Substitutions in a nanobody designed against a DUF2251 domain-containing protein

Target, a DUF2251 domain-containing protein from Bacteroidota: MNNEVKLIIYTEEALHVGQTTSIDSEADNGNCVVFQDNGETGYFYAIDKVNEELVVLDALHIYNVKDVVNTDEQCLVKILWTEDHSIAILSINNYYHALFDFANHRGCSRTGFPEASKVWNNQTNRQLTDAVLDELFF

Starting nanobody: QVQLVESGGGLVRTGGSLRLSCAASGSISRILLVKWYRQAPGLQREWIATIFSSDLADYASSVEGRFTGSRENEETVYLYLNNLEPEDTAVYYCEVLLGKNFPSYWGQGTQVTVSS

Co-folded model of the target and the binder:
């Protein structure tokens, strides 16, 4: 069966790890994500816009700046969405680091941290693996 | 124009408690979340908590069960530090994520010292 899910690049921006950067993307259905490097950590957030009141739905750890090698090199950040805008994916240098599945209230990252979303109350395994990507997109 | 001020640090004995505050002036009302970090002498800064609302938060395993975050109002968030240990000695920093254009601001830090 040919059930491939198409991914569409919405945002493509430069990143210097450890320099304060905020990159957001909003799909047509109002689902919103923000990647932020605050100088100490990189985080990916799922955000709901309700009557112009923003609510953070989930937060995923991406990296600790101190643990990243070659921070003087520019990285390429992309935020991609599935065609139906139910899933957002964070890519850094063409490597998928994290995703949010808004339909199933699921967030996954390569670090798997934090272990659960308090807002979405998702207690399942938060580790992003190639198997998870295969399940969702292939 | 946003000013972010941490306070509530100090000297306390092992087993004691402190309440740290993270207060924004300039009436920014749209704090999406507050993250707490700490930096012990000779170590790198580490994440310890993310406060979403007064009853929802994530904690690092090193502080879970002892530290509790809560939102006092639209401009002030607290971090309650209980059952403190000498290893908790550090400068504590808050960082707030704001809703408009998602900027982030750091406080200047507040010193916590736990004596045996």
């Amino acid at each position: 069966m040919n059930n491939e899910v198409k991914l569409i690049i919405y945002t493509e921006e430069a990143l210097h790890v450890g320099q304060t950067t905020s990159i957001d993307s909003e799909a047509d259905n109002g689902n919103c994500v923000v990647f932020q490097d605050n100088g100490e950590t990189g985080y990916f957030y799922a955000i709901d816009k309700v009557n112009e009141e923003l609510v953070v739905l989930d937060a995923l750890h991406i990296y600790n700046v101190k643990d990243v090698v070659n921070t003087d090199e520019q990285c390429l950040v992309k935020i991609l969405w599935t065609e139906d805008h139910s899933i957002a994916i964070l890519s850094i240098n063409n490597y998928y680091h994290a995703l949010f599945d808004f339909a199933n209230h699921r967030g996954c990252s390569r670090t798997g941290f934090p272990e659960a979303s308090k807002v979405w109350n998702n207690q399942t395994n938060r580790q992003l693996t190639d198997a998870v990507l295969d399940e969702l997109f292939f | 124009q946003v000013q972010l001020v941490e306070s509530g640090g100090g000297l306390v004995r092992t087993g004691g408690s402190l309440r740290l505050s993270c207060a924004a002036s300039g009436s920014i009302s749209r704090i999406l979340l507050v993250k707490w970090y700490r930096q012990a002498p000779g170590l790198q800064r580490e994440w310890i908590a993310t406060i979403f609302s007064s009853d929802l938060a994530d904690y690092a395993s090193s502080v879970e069960g002892r530290f509790t975050g809560s939102r006092e109002n639209e401009e002030t968030v607290y971090l309650y530090l209980n059952n403190l240990e000498p290893e908790d000695t550090a400068v504590y920093y808050c960082e707030v994520l704001l809703g408009k254009n998602f900027p982030s601001y750091w406080g200047q830090g507040t010193q916590v010292t736990v004596s045996s």

The site lay mainly on the target's strands, with a hydrophobic patch (Val34, Tyr45, Ile47, Leu54, Val56) beside polar residues (Gln36, Asn38, Glu40) and a loop around Pro114. The nanobody met it with all three CDRs and part of its framework. Residues are numbered sequentially along each chain, not by an antibody scheme. Every structure and binding effect described here was computed, not measured. The baseline means the best design up to that trial.

Trial 1. Changing CDR1 leucine 32 to tryptophan probably sank affinity far below the baseline. The leucine had packed against target Leu54 and Val56, whereas the variant could not be placed reliably on the target. The large, rigid indole may not have fitted there.

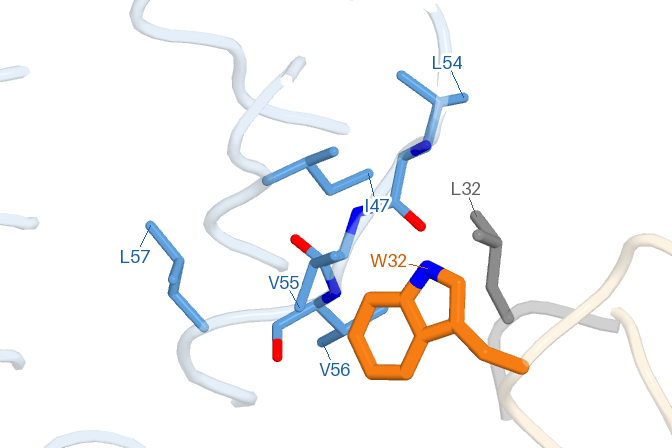
Leucine 32 to tryptophan, laid onto the earlier pose near target Leu54 and Val56, with the old side chain gray, the new one orange and target residues blue. Throughout, dashed lines are the polar contacts of just the one model drawn; only those that persist from model to model count as bonds in the text.

Trial 2. With leucine 32 to tyrosine and CDR3 leucine 97 to isoleucine, predicted binding came out much weaker. Leu32 had rested on target Leu54 and Val56, and Leu97 on target Tyr45, but no dependable binding mode remained. Another aromatic at 32 may have crowded the patch, though either substitution could have been responsible.

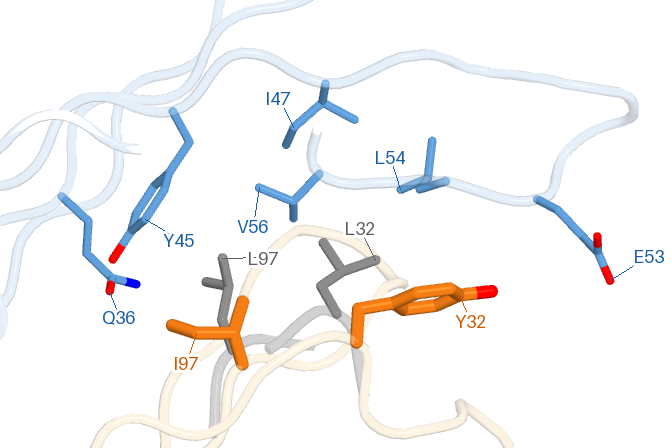
Leucine 32 to tyrosine and leucine 97 to isoleucine, laid onto the earlier pose near target Gln36, Tyr45, Leu54 and Val56.

Trial 3. Modelled binding by the CDR3 asparagine 101 to glycine variant surpassed that of the baseline. The asparagine had only grazed target Ser22, and glycine made no lasting contact. Elsewhere, binder Arg30 gained a salt bridge to target Glu53 and a hydrogen bond to the target's Leu54 backbone, while binder Lys35 bonded to target Thr41. Glycine's flexibility perhaps let the nanobody settle more closely. Gly101 was carried forward.

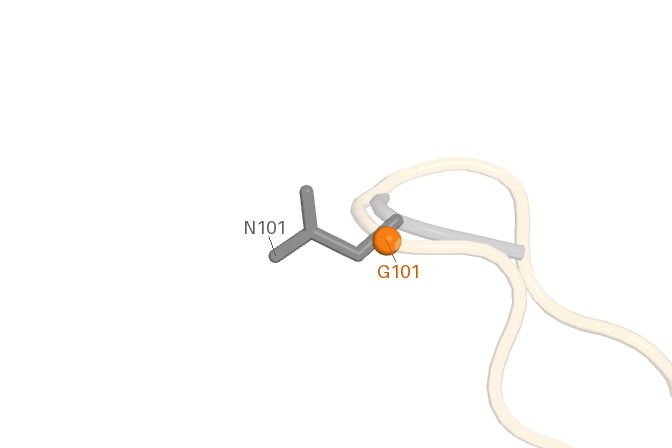
Asparagine 101 to glycine, with no target residue near enough to draw.

Trial 4. Changing CDR3 glycine 99 to leucine seemed, in the prediction, to hurt binding badly. Glycine had just brushed target Leu54, and the variant had no trustworthy placement. Despite the hydrophobic neighbor, there was probably too little room for leucine.

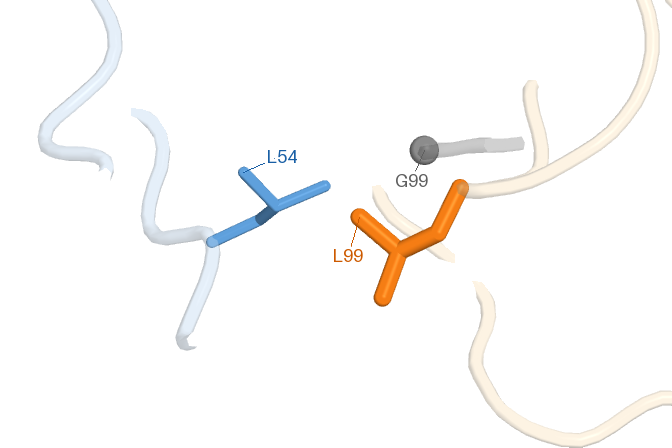
Glycine 99 to leucine, laid onto the earlier pose beside target Leu54.

Trial 5. The model suggested that CDR2 aspartate 58 to tyrosine, together with glycine 99 to alanine, left affinity higher than before. Tyr58 kept the packing on target Pro114 and added a hydrogen bond to the backbone of target Glu115. Aromatic rings pair well with proline, and removing a negative charge near a glutamate may also have helped. Ala99, like glycine, only skimmed target Leu54. The trial could not divide the credit, and both substitutions entered the baseline.

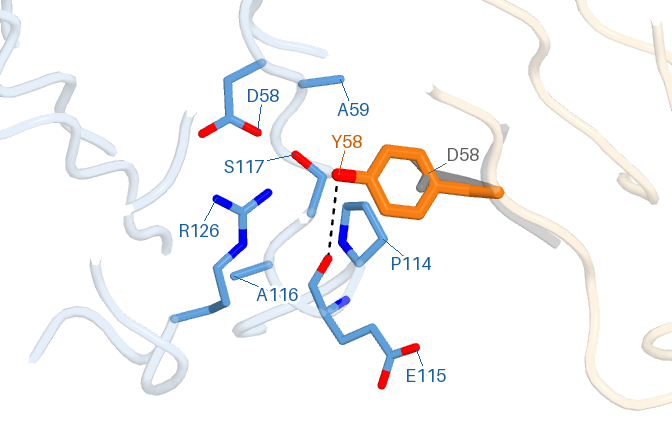
Aspartate 58 to tyrosine, near target Pro114, Glu115, Ala116 and Ser117.

Trial 6. The variant combining CDR1 leucine 33 to alanine with tyrosine 58 to aspartate was expected to lose much of its affinity. Leu33 had packed on target Tyr45, and Tyr58 had held the target's Pro114 loop. No credible complex emerged, plausibly because two contacts were trimmed at once.

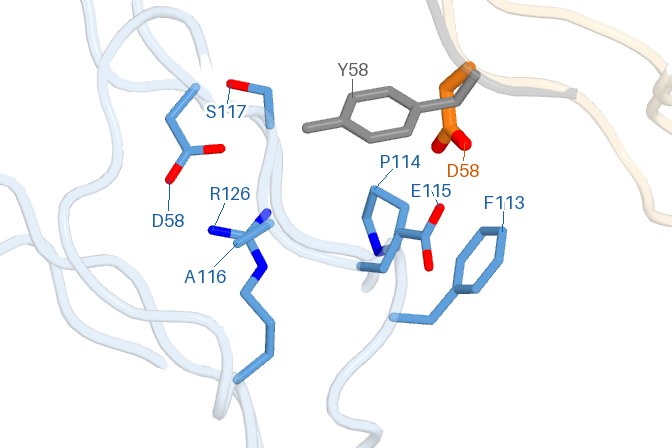
Tyrosine 58 to aspartate, laid onto the earlier pose near target Pro114, Glu115 and Ser117.

Trial 7. With leucine 33 to phenylalanine and tyrosine 58 to glycine, affinity probably fell far below the baseline. The modelled placement was again uncertain. Glycine could not replace Tyr58's side-chain contacts with the target loop, so the trial did not show whether phenylalanine itself suited target Tyr45.

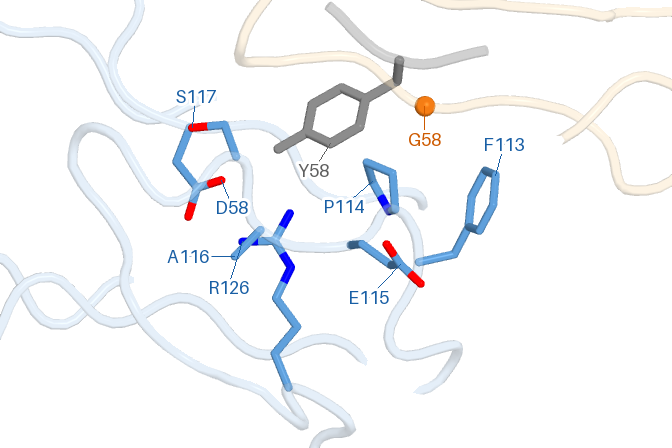
Tyrosine 58 to glycine, near target Phe113, Pro114 and Glu115.

Trial 8. With tyrosine 58 to aspartate and CDR3 serine 104 to threonine, computed binding came out far weaker. Asp58 left target Pro114 and Glu115 for hydrogen bonds to target Ser117 and the Lys118 backbone. Thr104 packed on target Gln36, where serine had made a hydrogen bond. Binder Lys35 and Tyr37 lost their bonds to target Thr41 and Asn38. New contacts, including a salt bridge from binder Glu64 to target Lys118, apparently did not compensate.

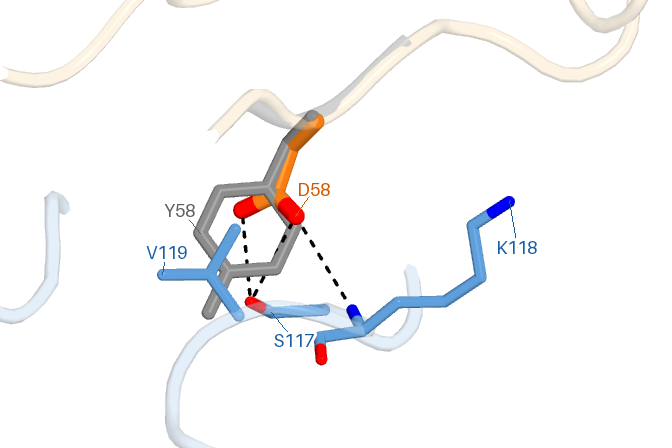
Tyrosine 58 to aspartate, with the old binder laid onto the new pose near target Ser117, Lys118 and Val119.

Trial 9. Predicted binding by the variant with phenylalanine 52 to tyrosine and aspartate 55 to leucine, both in CDR2, resembled that of the baseline. Tyr52 kept the ring's packing on target Tyr45, Val56 and Ala59, and position 55 still hardly reached target Val119. Binder Phe102 lost contact with target Leu54, at no evident net cost. Neither substitution was kept.

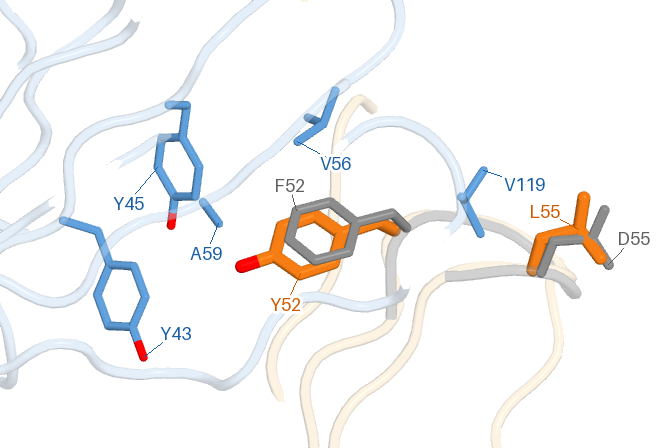
Phenylalanine 52 to tyrosine and aspartate 55 to leucine, near target Tyr45, Val56, Ala59 and Val119.

Trial 10. Changing CDR2 serine 54 to isoleucine seemed neutral for modelled binding. Neither residue touched the target consistently, so the added hydrophobic surface presumably had nothing to cover. Serine stayed.

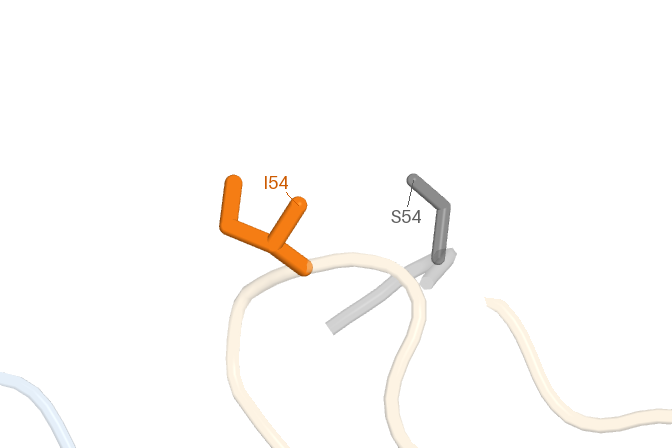
Serine 54 to isoleucine, with no target residue within drawing range.

Trial 11. The model suggested that aspartate 55 to glycine left affinity about where it was. The faint contact with target Val119 disappeared. Binder Leu56 and Tyr58 gained contacts at target Ser117, while binder Leu32 and Phe52 lost target Val56 and Tyr45, respectively. These shifts may have canceled out, and the baseline stood.

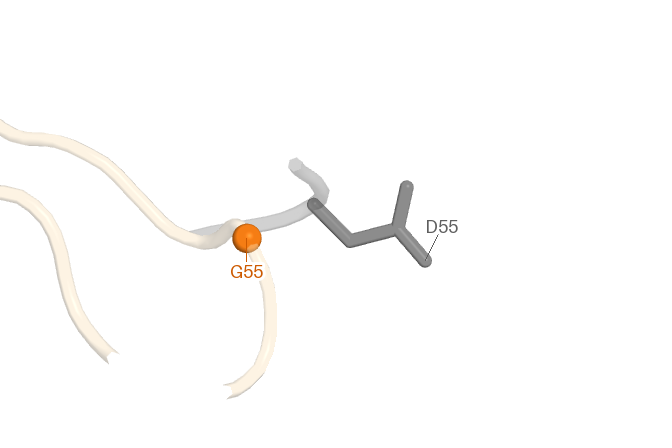
Aspartate 55 to glycine, with the old binder laid onto the new pose and no target residue close enough to show.

Trial 12. The leucine 97 to isoleucine variant was predicted to lose a great deal of affinity. Isoleucine still packed on target Tyr45 and also reached target Gln36, but binder Glu95 lost its hydrogen bond to that glutamine. Branching next to the backbone may have disturbed this polar network. The substitution could therefore have contributed to the loss in trial 2.

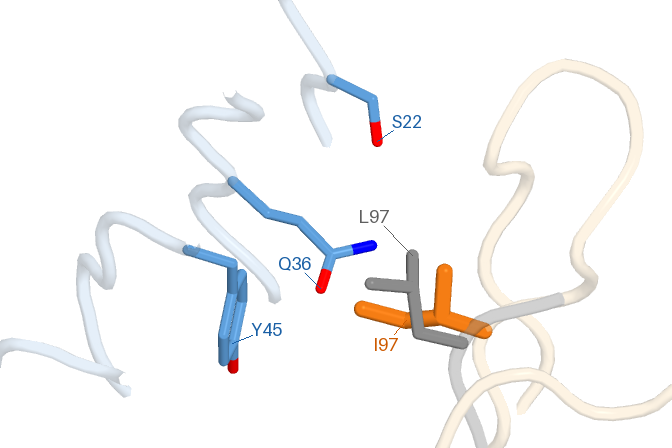
Leucine 97 to isoleucine, near target Ser22, Gln36 and Tyr45.

Trial 13. Changing alanine 99 to phenylalanine probably dropped affinity far below the baseline. Alanine had lightly touched target Leu54, whereas the variant found no convincing position on the target. Together with trial 4, this suggested space for a methyl group but little more.

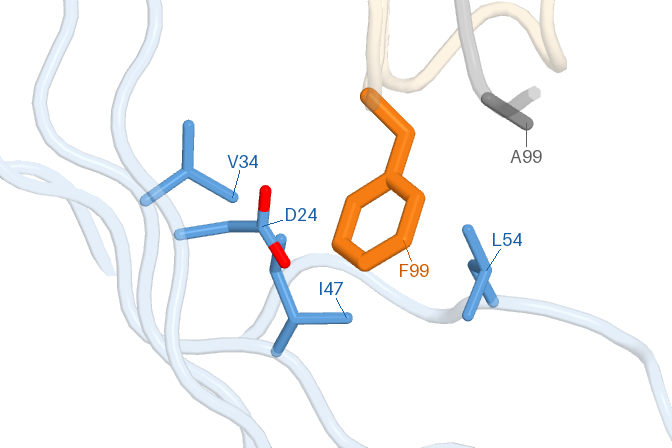
Alanine 99 to phenylalanine, near target Asp24, Val34, Ile47 and Leu54.

Trial 14. With tyrosine 58 to arginine, predicted binding came out much weaker. The nanobody adopted a different pose, and Arg58 lay against target Lys49 and Leu54, away from Pro114 and Glu115. It bonded to the Lys49 backbone but brought two positive charges close together. This lone substitution suggested that tyrosine helped anchor the original orientation.

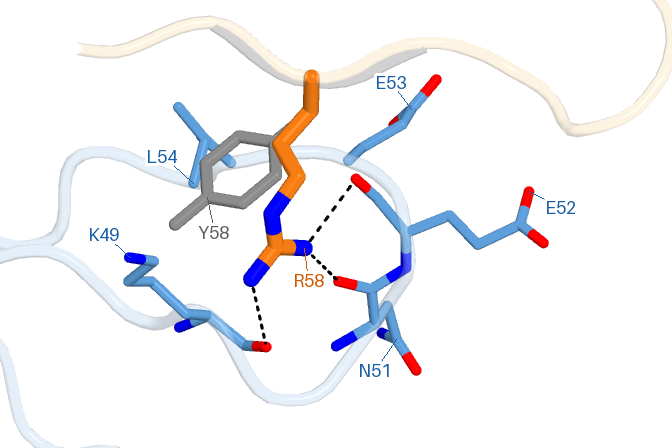
Tyrosine 58 to arginine, with the old binder laid onto the new pose near target Lys49, Glu53 and Leu54.

Trial 15. Computed binding by the serine 104 to threonine variant surpassed that of the baseline. Threonine retained the hydrogen bond to target Gln36 and added packing on target Thr20 and Asn38, presumably through its extra methyl group. Thr104 was kept, and its benefit here pointed to Asp58 as the cause of the loss in trial 8.

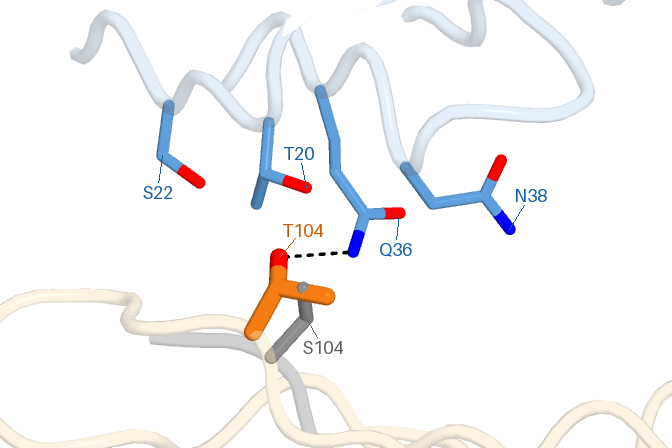
Serine 104 to threonine, near target Thr20, Ser22, Gln36 and Asn38.

The best design overall carried Tyr58, Ala99, Gly101 and Thr104. It had a confidently modelled interface and was predicted to bind far better than the starting nanobody.

Final nanobody: QVQLVESGGGLVRTGGSLRLSCAASGSISRILLVKWYRQAPGLQREWIATIFSSDLAYYASSVEGRFTGSRENEETVYLYLNNLEPEDTAVYYCEVLLAKGFPTYWGQGTQVTVSS

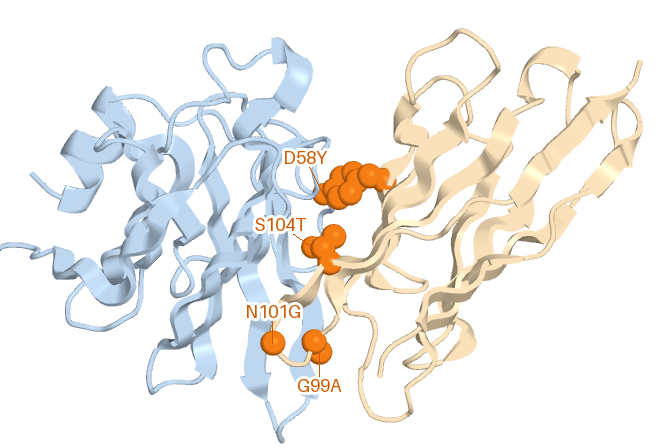
The final complex, with the target pale blue, the nanobody pale orange and the side chains that differ from the start as orange spheres.

On the target's hydrophobic patch, the predictions favored leucines at binder positions 32 and 97 and an aromatic ring at 52. Binder Leu33 also packed there but was never varied alone, and Phe102, which covered target Val34, Ile47 and Leu54, was never varied. The target's Pro114 loop was best met by tyrosine at 58, offering a ring and a hydroxyl. Around target Gln36, Asn38 and Glu40, threonine was favored at 104, alongside the untested polar contacts of binder Tyr37, Arg45, Glu95 and Trp106. CDR3 did best with small residues, alanine or glycine at 99 and glycine at 101, while binder positions 54 and 55 appeared to matter little. The predictions argued against bulky aromatics at 32, isoleucine at 97, large side chains at 99, and either charged replacement tried for Tyr58.